The target is a Clan AA aspartic protease from a Myxococcales bacterium.

Target sequence: MKRFATSFDPDGELIVVEGRIAGPRGSSGGRLVLDTGAAMTTITPELAELLGYSAREGLRRTRVHTALGSEEGYLLEVAELMALGTVLQRFRVHVFDLGYDDIDGLVGLSFLRRLNYEIRSAEYRVLVEPVARATA

Starting binder sequence: MIKNYHVNFQFKGRYLLAFFNREEGSDELELDPVFERDSPDPTSPVRYVTDEMSEEELEEILALFQDKLQ

The two are predicted to dock like this:
């Protein structure tokens, strides 16, 4: 069985992968950091607003302290998130400002626990087994 | 380096979402996974269907996109 494969920048400090998120106004592509140390998957408020979400539609509000200061965030159910050859629907994410200008979100353990993946650091690749399980 | 693509398209009356990849400098396009939606609406239910599709169907899909993806 072939595995989904994607490359990451060998000179980058972070593993950045391409994702796509859907909301009431359509879908948008995004640059997502693969972060096995993050419990929750996150998107920026800018991306959420572009897709037609707001804090009023959030499940609850949260407060987040970052190196850039204190930011309010919220827990949100997005219609769809695609990343790493995987599609999850009605998926919960945090929404808050990550402090990077060209990063739209993080793929955290809330997403990654649905997958079997391998980070091939010397090859600058992420390999992911096909996601038959995502339908069960 | 690997380039990744995803495409929503209609195939034999089905609404499919397919993921492709290609090594830089290679002509070989790889396809997996393939999902099916109930309708063109991006919020409609999505199901993994790669293992339900024949090798011939997968090869047809690859041929459709072989020269269309950069």
């Amino acid at each position: 069985m072939k595995r989904f494969a994607t490359s990451f920048d060998p000179d980058g400090e972070l593993i950045v992968v391409e994702g796509r998120i859907a909301g009431p106004r359509g879908s948008s592509g995004g640059r997502l950091v693969l972060d096995t140390g993050a419990a929750m998957t996150t998107i920026t408020p800018e991306l959420a607003e572009l897709l037609g979400y707001s804090a009023r539609e959030g499940l609850r509000r949260t407060r987040v302290h970052t190196a850039l200061g204190s930011e309010e965030g919220y827990l949100l159910e997005v219609a769809e998130l695609m990343a790493l050859g995987t599609v999850l629907q009605r998926f919960r994410v945090h929404v808050f400002d990550l402090g990077y200008d060209d990063i739209d979100g993080l793929v955290g353990l809330s997403f990654l626990r649905r997958l079997n993946y391998e980070i091939r650091s010397a090859e600058y690749r992420v390999l992911v087994e096909p996601v038959a399980r995502a339908t069960a | 380096m690997i380039k990744n693509y995803h495409v929503n398209f209609q195939f034999k009356g089905r609404y499919l979402l397919a993921f492709f990849n290609r090594e830089e400098g290679s002509d070989e396009l790889e396809l997996d996974p393939v999902f099916e939606r109930d309708s063109p609406d991006p919020t409609s239910p999505v199901r993994y269907v790669t293992d339900e599709m024949s090798e011939e169907e997968l090869e047809e899909i690859l041929a459709l996109f072989q020269d269309k993806l950069q």

All structures and binding changes described here are computed predictions, not measurements.

## Variant 1: I2Q

Against the parent sequence, initially the starting binder, I2Q likely loses heavily on binding. In the binder's first strand, I2 rests against target A5, T6 and R125 and forms a backbone hydrogen bond with S7. The variant cannot be placed reliably on the target, which suggests that a polar amide is a poor substitute for this branched, nonpolar side chain.

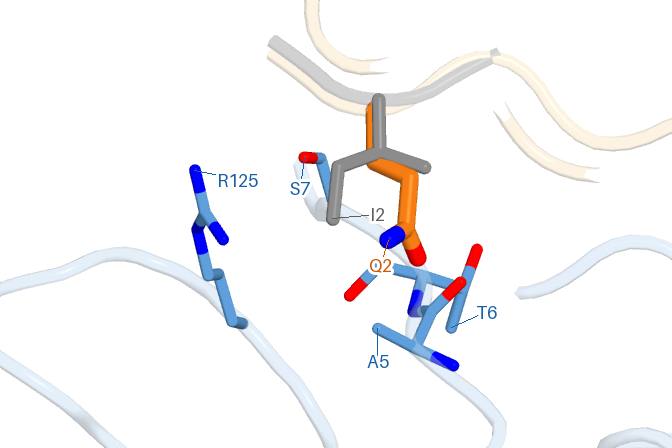
I2Q is laid onto the parent's pose, with the old side chain gray, the new one orange, and target A5, T6, S7 and R125 blue. Each close-up shows one of several predicted models, with close polar atoms joined by dashes; only those that persist from model to model count as bonds in the text.

## Variant 2: M1G

Judged against the parent sequence, M1G confers no clear change in predicted binding. Binder M1 lies against target S7 and P10, whereas glycine only grazes S7. This terminal packing appears to contribute little, and M1 stays.

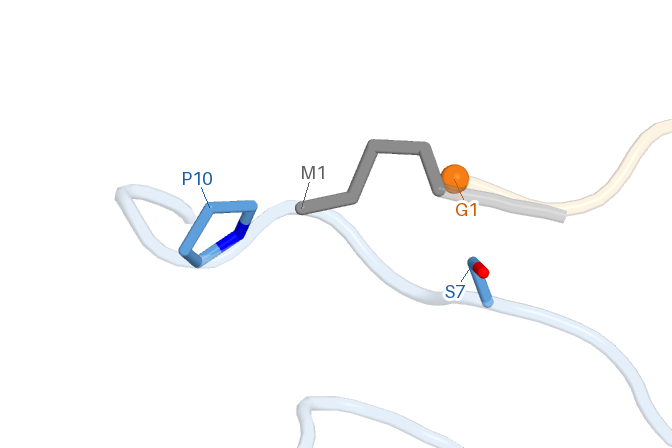
M1G is shown with target S7 and P10.

## Variant 3: R47Q

The binder is changed by R47Q, with no net effect expected on binding. Neither arginine nor glutamine at this fourth-strand position keeps a lasting contact with the target, so the positive charge seems dispensable. The mutation is not adopted.

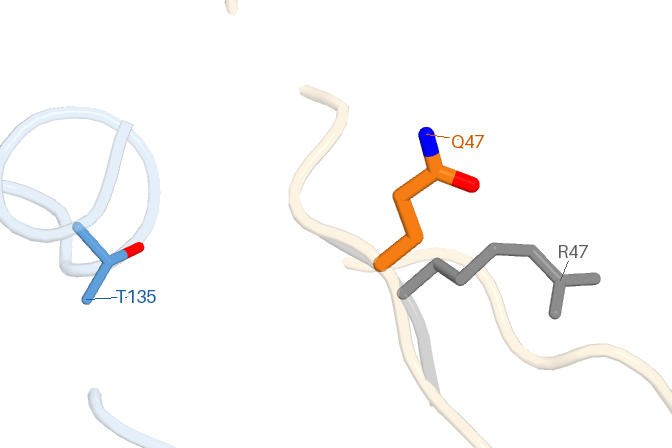
R47Q is shown with target T135.

## Variant 4: I2Q+V46P

Against the parent sequence, I2Q+V46P likely binds far less well, and no dependable complex emerges. Binder V46, in the fourth strand, meets target Q89 through packing and a backbone hydrogen bond. Proline lacks an amide hydrogen and could disturb such pairing, but I2Q is already very damaging alone, so the effect of V46P is unknown.

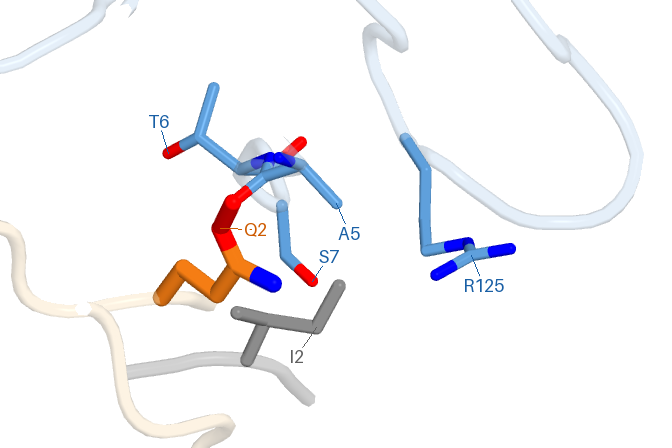
I2Q is shown with target A5, T6, S7 and R125.

## Variant 5: P33A

Judged against the parent sequence, P33A confers greatly diminished binding in the model. Binder P33, in the third strand, sits against target G85, and with alanine the binding mode becomes uncertain. The proline ring may both cover the backbone that glycine leaves exposed and hold its own strand in shape.

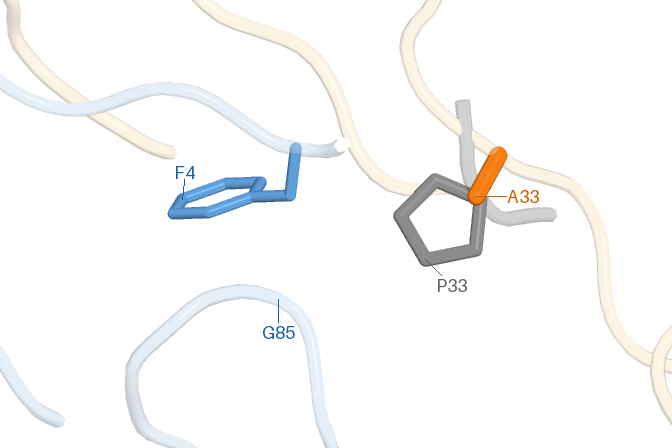
P33A is shown with target F4 and G85.

## Variant 6: H6M+F65Y

The binder is changed by H6M+F65Y, and the predicted result is enhanced binding. In the first strand, H6 touches only target M82. M6 keeps that contact, extends across target E18, G19 and R20, and forms a backbone hydrogen bond with R20. Elsewhere, binder P33 gains target F4, binder P42 gains a backbone hydrogen bond to target Q89, and binder F19 trades target V87 for A83.

Binder position 65 lies in the helix and has no persistent target contact with either residue. The flexible methionine is therefore the more plausible cause, although neither mutation is tested alone. Both enter the parent sequence.

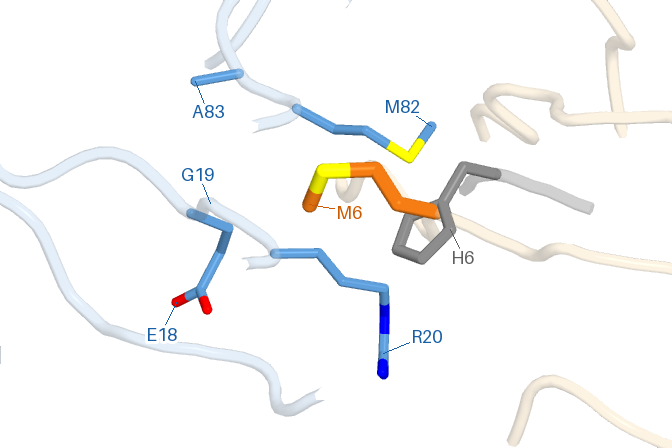
H6M is shown with target E18, G19, R20, M82 and A83.

## Variant 7: M1G

Against the new parent sequence, M1G likely ties on binding. Binder M1 now contacts target S7 and F8, and glycine again just brushes S7. The side chain appears unimportant in both backgrounds, and the parent is unchanged.

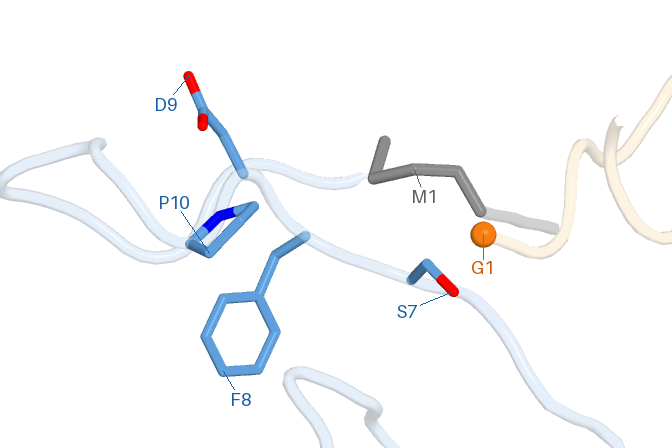
M1G is shown with target S7, F8, D9 and P10.

## Variant 8: P33G

Judged against the parent sequence, P33G is predicted to weaken binding sharply. Binder P33 now touches both target F4 and G85, while the variant has no well-defined placement. Glycine removes the ring and frees the backbone, so, as with alanine, lost packing or lost rigidity could be responsible.

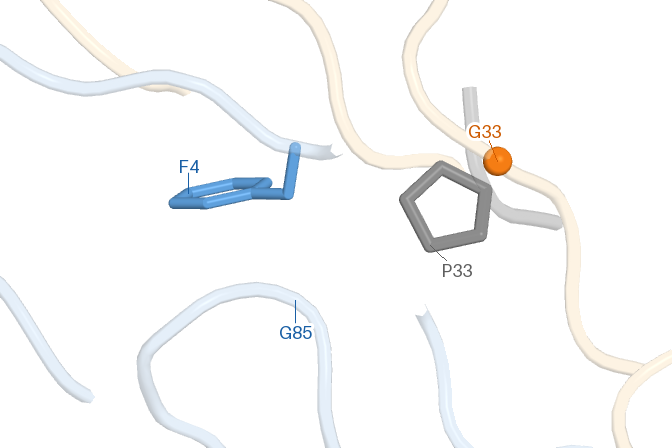
P33G is shown with target F4 and G85.

## Variant 9: D32V+P33A

The binder is changed by D32V+P33A, and impaired binding is the computed result. Binder D32 only skims target K2 and F4, whereas V32 packs against F4. A33, however, loses F4 and scarcely reaches G85. Binder F19 also leaves target F4, M82 and A83 and picks up T86.

The loss is milder than for P33A alone, perhaps because valine restores some nonpolar contact, but the two variants have different parents. Neither mutation is kept.

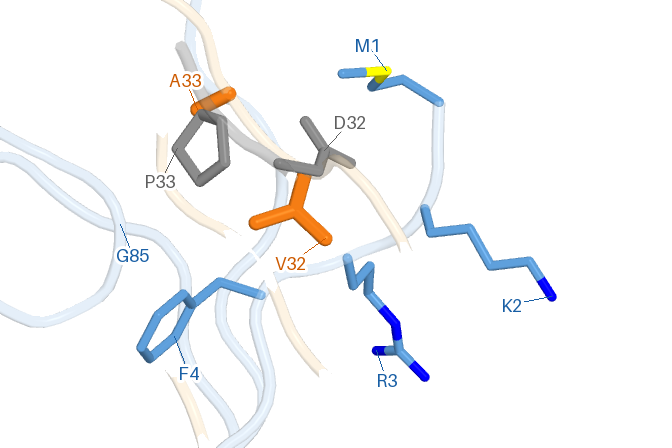
D32V+P33A is shown with target M1, K2, R3, F4 and G85.

## Variant 10: N4E

Against the parent sequence, N4E likely loses on binding by a wide margin. Binder N4, in the first strand, lies against target F4 and T6 and hydrogen bonds to T6 and the A5 backbone. The variant yields no trustworthy interface. Glutamate is longer, charged and unable to donate side-chain hydrogen bonds, so it probably cannot reproduce this arrangement.

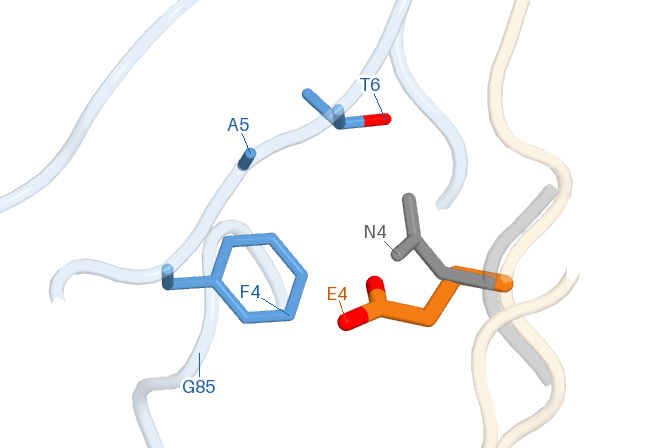
N4E is laid onto the parent's pose beside target F4, A5, T6 and G85.

## Variant 11: F19I+Y48D

Judged against the parent sequence, F19I+Y48D leaves modelled binding about the same. In the second strand, I19 retains the contacts of F19 with target F4 and M82 but gives up A83 and G85. Binder position 48 exchanges packing against target M1 for a salt bridge with R133. A loss and a gain may cancel, or both mutations may be nearly neutral. The pair is not carried forward.

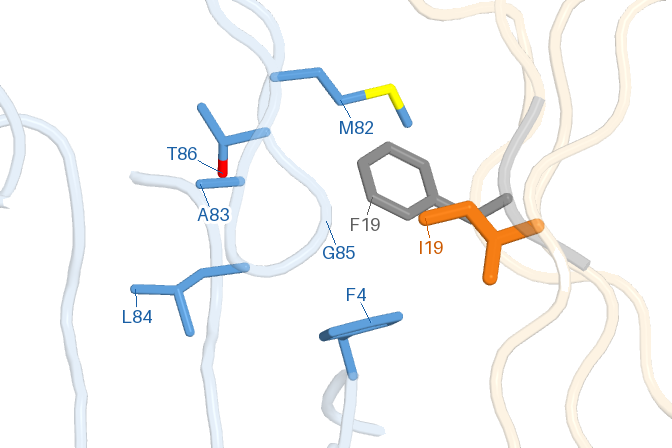
F19I is shown with target F4 and M82 through T86.

## Variant 12: M6Q+P42D

The binder is changed by M6Q+P42D. Severely impaired binding is predicted, and the docking is unreliable. Glutamine puts a polar group where binder M6 spans target E18 to R20 and M82. Aspartate adds charge and flexibility to the loop where binder P42 makes a backbone hydrogen bond with target Q89. Either mutation could account for the loss.

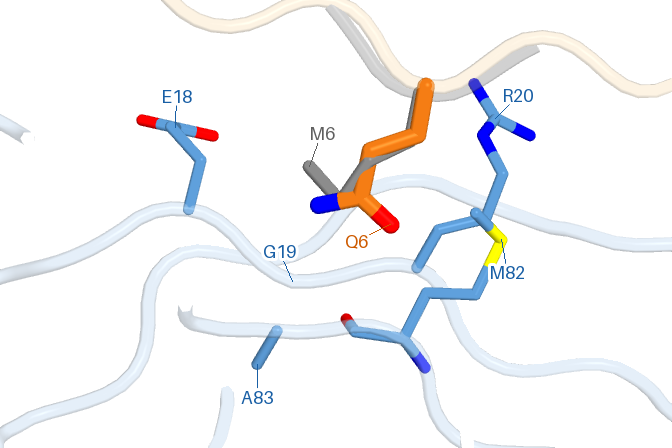
M6Q is laid onto the parent's pose beside target E18, G19, R20, M82 and A83.

## Variant 13: F19L

Against the parent sequence, F19L likely binds much more weakly. Binder F19 covers target F4, M82, A83 and G85, and leucine gives no credible bound arrangement. A flat ring may suit this patch better. Isoleucine is tolerated alongside Y48D, however, and the contacts do not settle whether its shape or the accompanying mutation makes the difference.

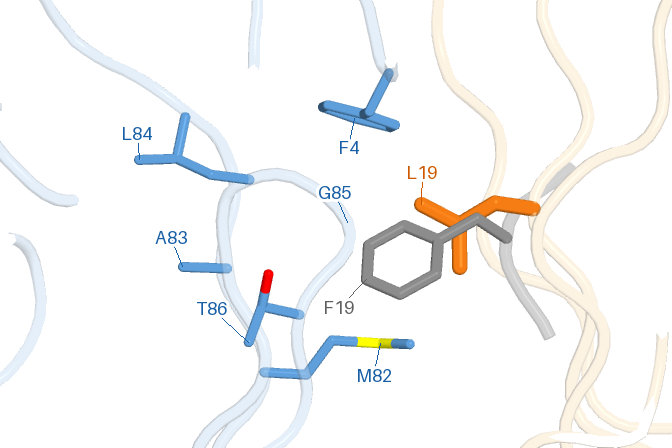
F19L is shown with target F4 and M82 through T86.

## Variant 14: P45M

Judged against the parent sequence, P45M confers essentially no change in expected binding. Either residue at this loop position makes only glancing contact with target Q89. Other contacts shift without net benefit, with binder F19 moving from target M82 and A83 to V87 and binder T43 reaching target A79. P45 is retained.

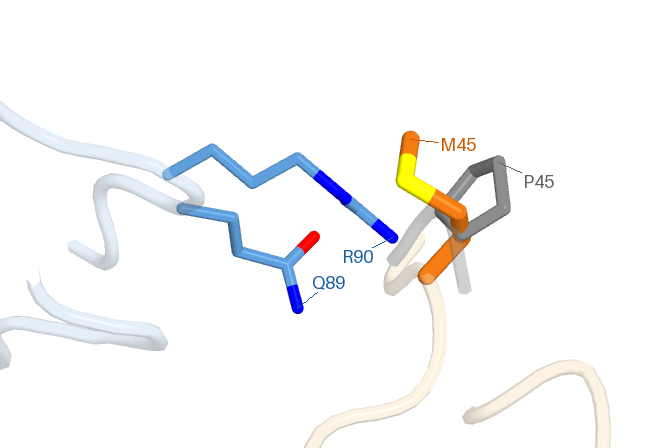
P45M is shown with target Q89 and R90.

## Variant 15: F19Y

The binder is changed by F19Y, and what follows is enhanced predicted binding. Tyrosine preserves the packing against target F4, M82, A83 and G85 and adds hydrogen bonds to the backbone of A83, G85 and T86. Binder P42 also settles against target A22 and A79. The hydroxyl probably satisfies backbone polar groups at the edge of the nonpolar patch while the ring keeps its fit. F19Y joins the parent sequence.

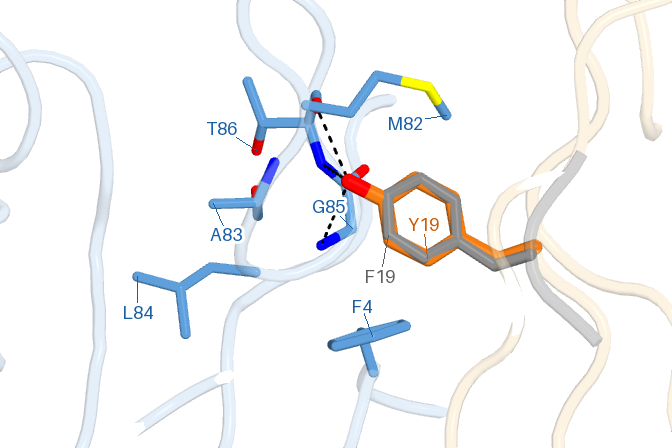
F19Y is shown with target F4 and M82 through T86.

## Variant 16: D32N+R37E

Against the parent sequence, D32N+R37E likely wins on binding. Binder D32 grazes target F4, and N32 is similarly peripheral beside K2, R3 and F4. R37E replaces a salt bridge to target E80 with a close approach of like charges, which is normally unfavorable.

These local contacts do not explain the gain. It may arise elsewhere, as binder N8 gains a hydrogen bond to target R20 and binder T43 meets target A79. Binder Y19 also shifts, bonding to the backbone of target L84 instead of T86 and losing its packing against A83. Both mutations are carried forward, with their separate effects unresolved.

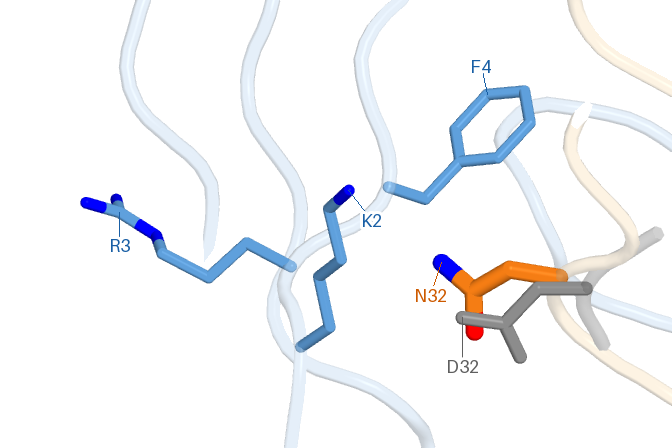
D32N is shown with target K2, R3 and F4.

## Variant 17: M6P+Y19I

Judged against the parent sequence, M6P+Y19I confers far weaker computed binding. Binder P6 keeps only target M82, losing the packing along E18 to R20 and the backbone hydrogen bond to R20, consistent with proline's missing amide hydrogen. Binder I19 still touches target F4 and M82 but has no hydroxyl to offer L84 and G85. Both losses plausibly contribute.

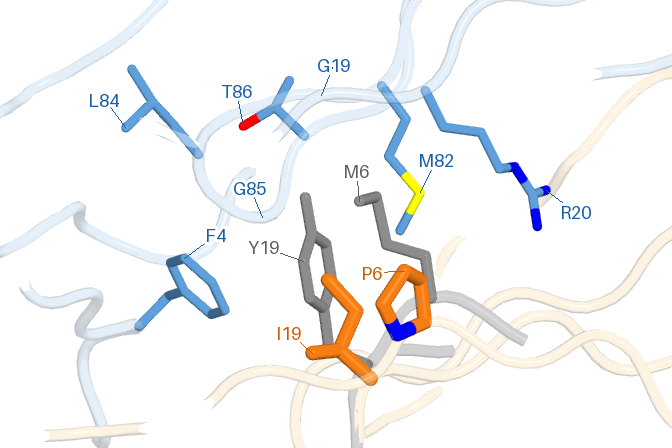
M6P+Y19I is shown with target F4, G19, R20, M82, L84, G85 and T86.

## Variant 18: F35Q+V46Y

The binder is changed by F35Q+V46Y. A large impairment of binding is expected, and the complex is poorly defined. Glutamine removes the aromatic surface that binder F35 presents to target V87, while tyrosine may crowd the site where binder V46 pairs with target Q89. The two effects cannot be separated, and the parent sequence stands.

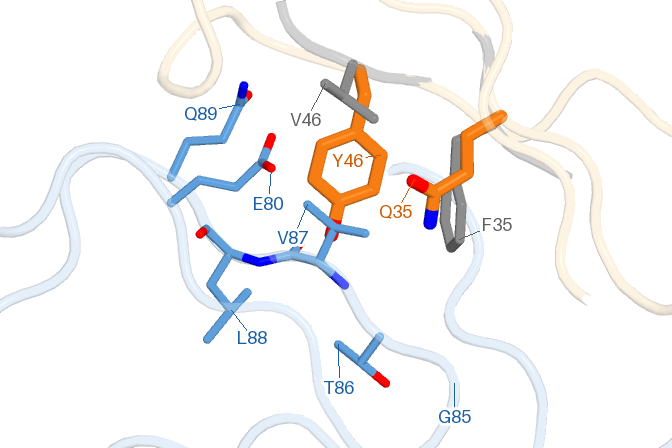
F35Q+V46Y is laid onto the parent's pose beside target E80 and G85 through Q89.

## Final design and target preferences

The best design is variant 16, which carries H6M+F19Y+D32N+R37E+F65Y relative to the start. It is predicted to bind far better than the starting binder, and its interface is modelled with confidence.

Final binder sequence: MIKNYMVNFQFKGRYLLAYFNREEGSDELELNPVFEEDSPDPTSPVRYVTDEMSEEELEEILALYQDKLQ

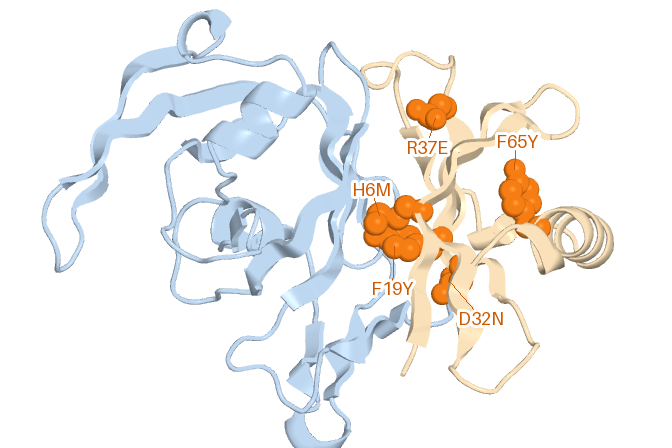
The final complex shows the target in pale blue, the binder in pale orange, and side chains that differ from the start as orange spheres.

The predictions favor a binder that combines backbone hydrogen bonding with close packing around target F4, M82 and G85. In the binder's first strand, they favor nonpolar I2 against target A5 and R125, the short amide of N4 beside target A5 and T6, and probably flexible M6 reaching target R20 and M82. Tyrosine at binder position 19 is the best-supported improvement, offering a ring for the nonpolar patch and a hydroxyl for the adjacent backbone. Proline is preferred at binder position 33. Keeping binder F35 and V46 against target V87 and Q89 also looks prudent, although that evidence comes only from paired mutations.

The predictions argue against glutamine at binder position 2, glutamate at 4, leucine at 19, and alanine or glycine at 33. Less directly, they discourage proline at 6 or 46, glutamine at 6 or 35, and tyrosine at 46. Binder positions 1, 45 and 47 tolerate the substitutions tried, and a salt bridge to target E80 does not appear to be required.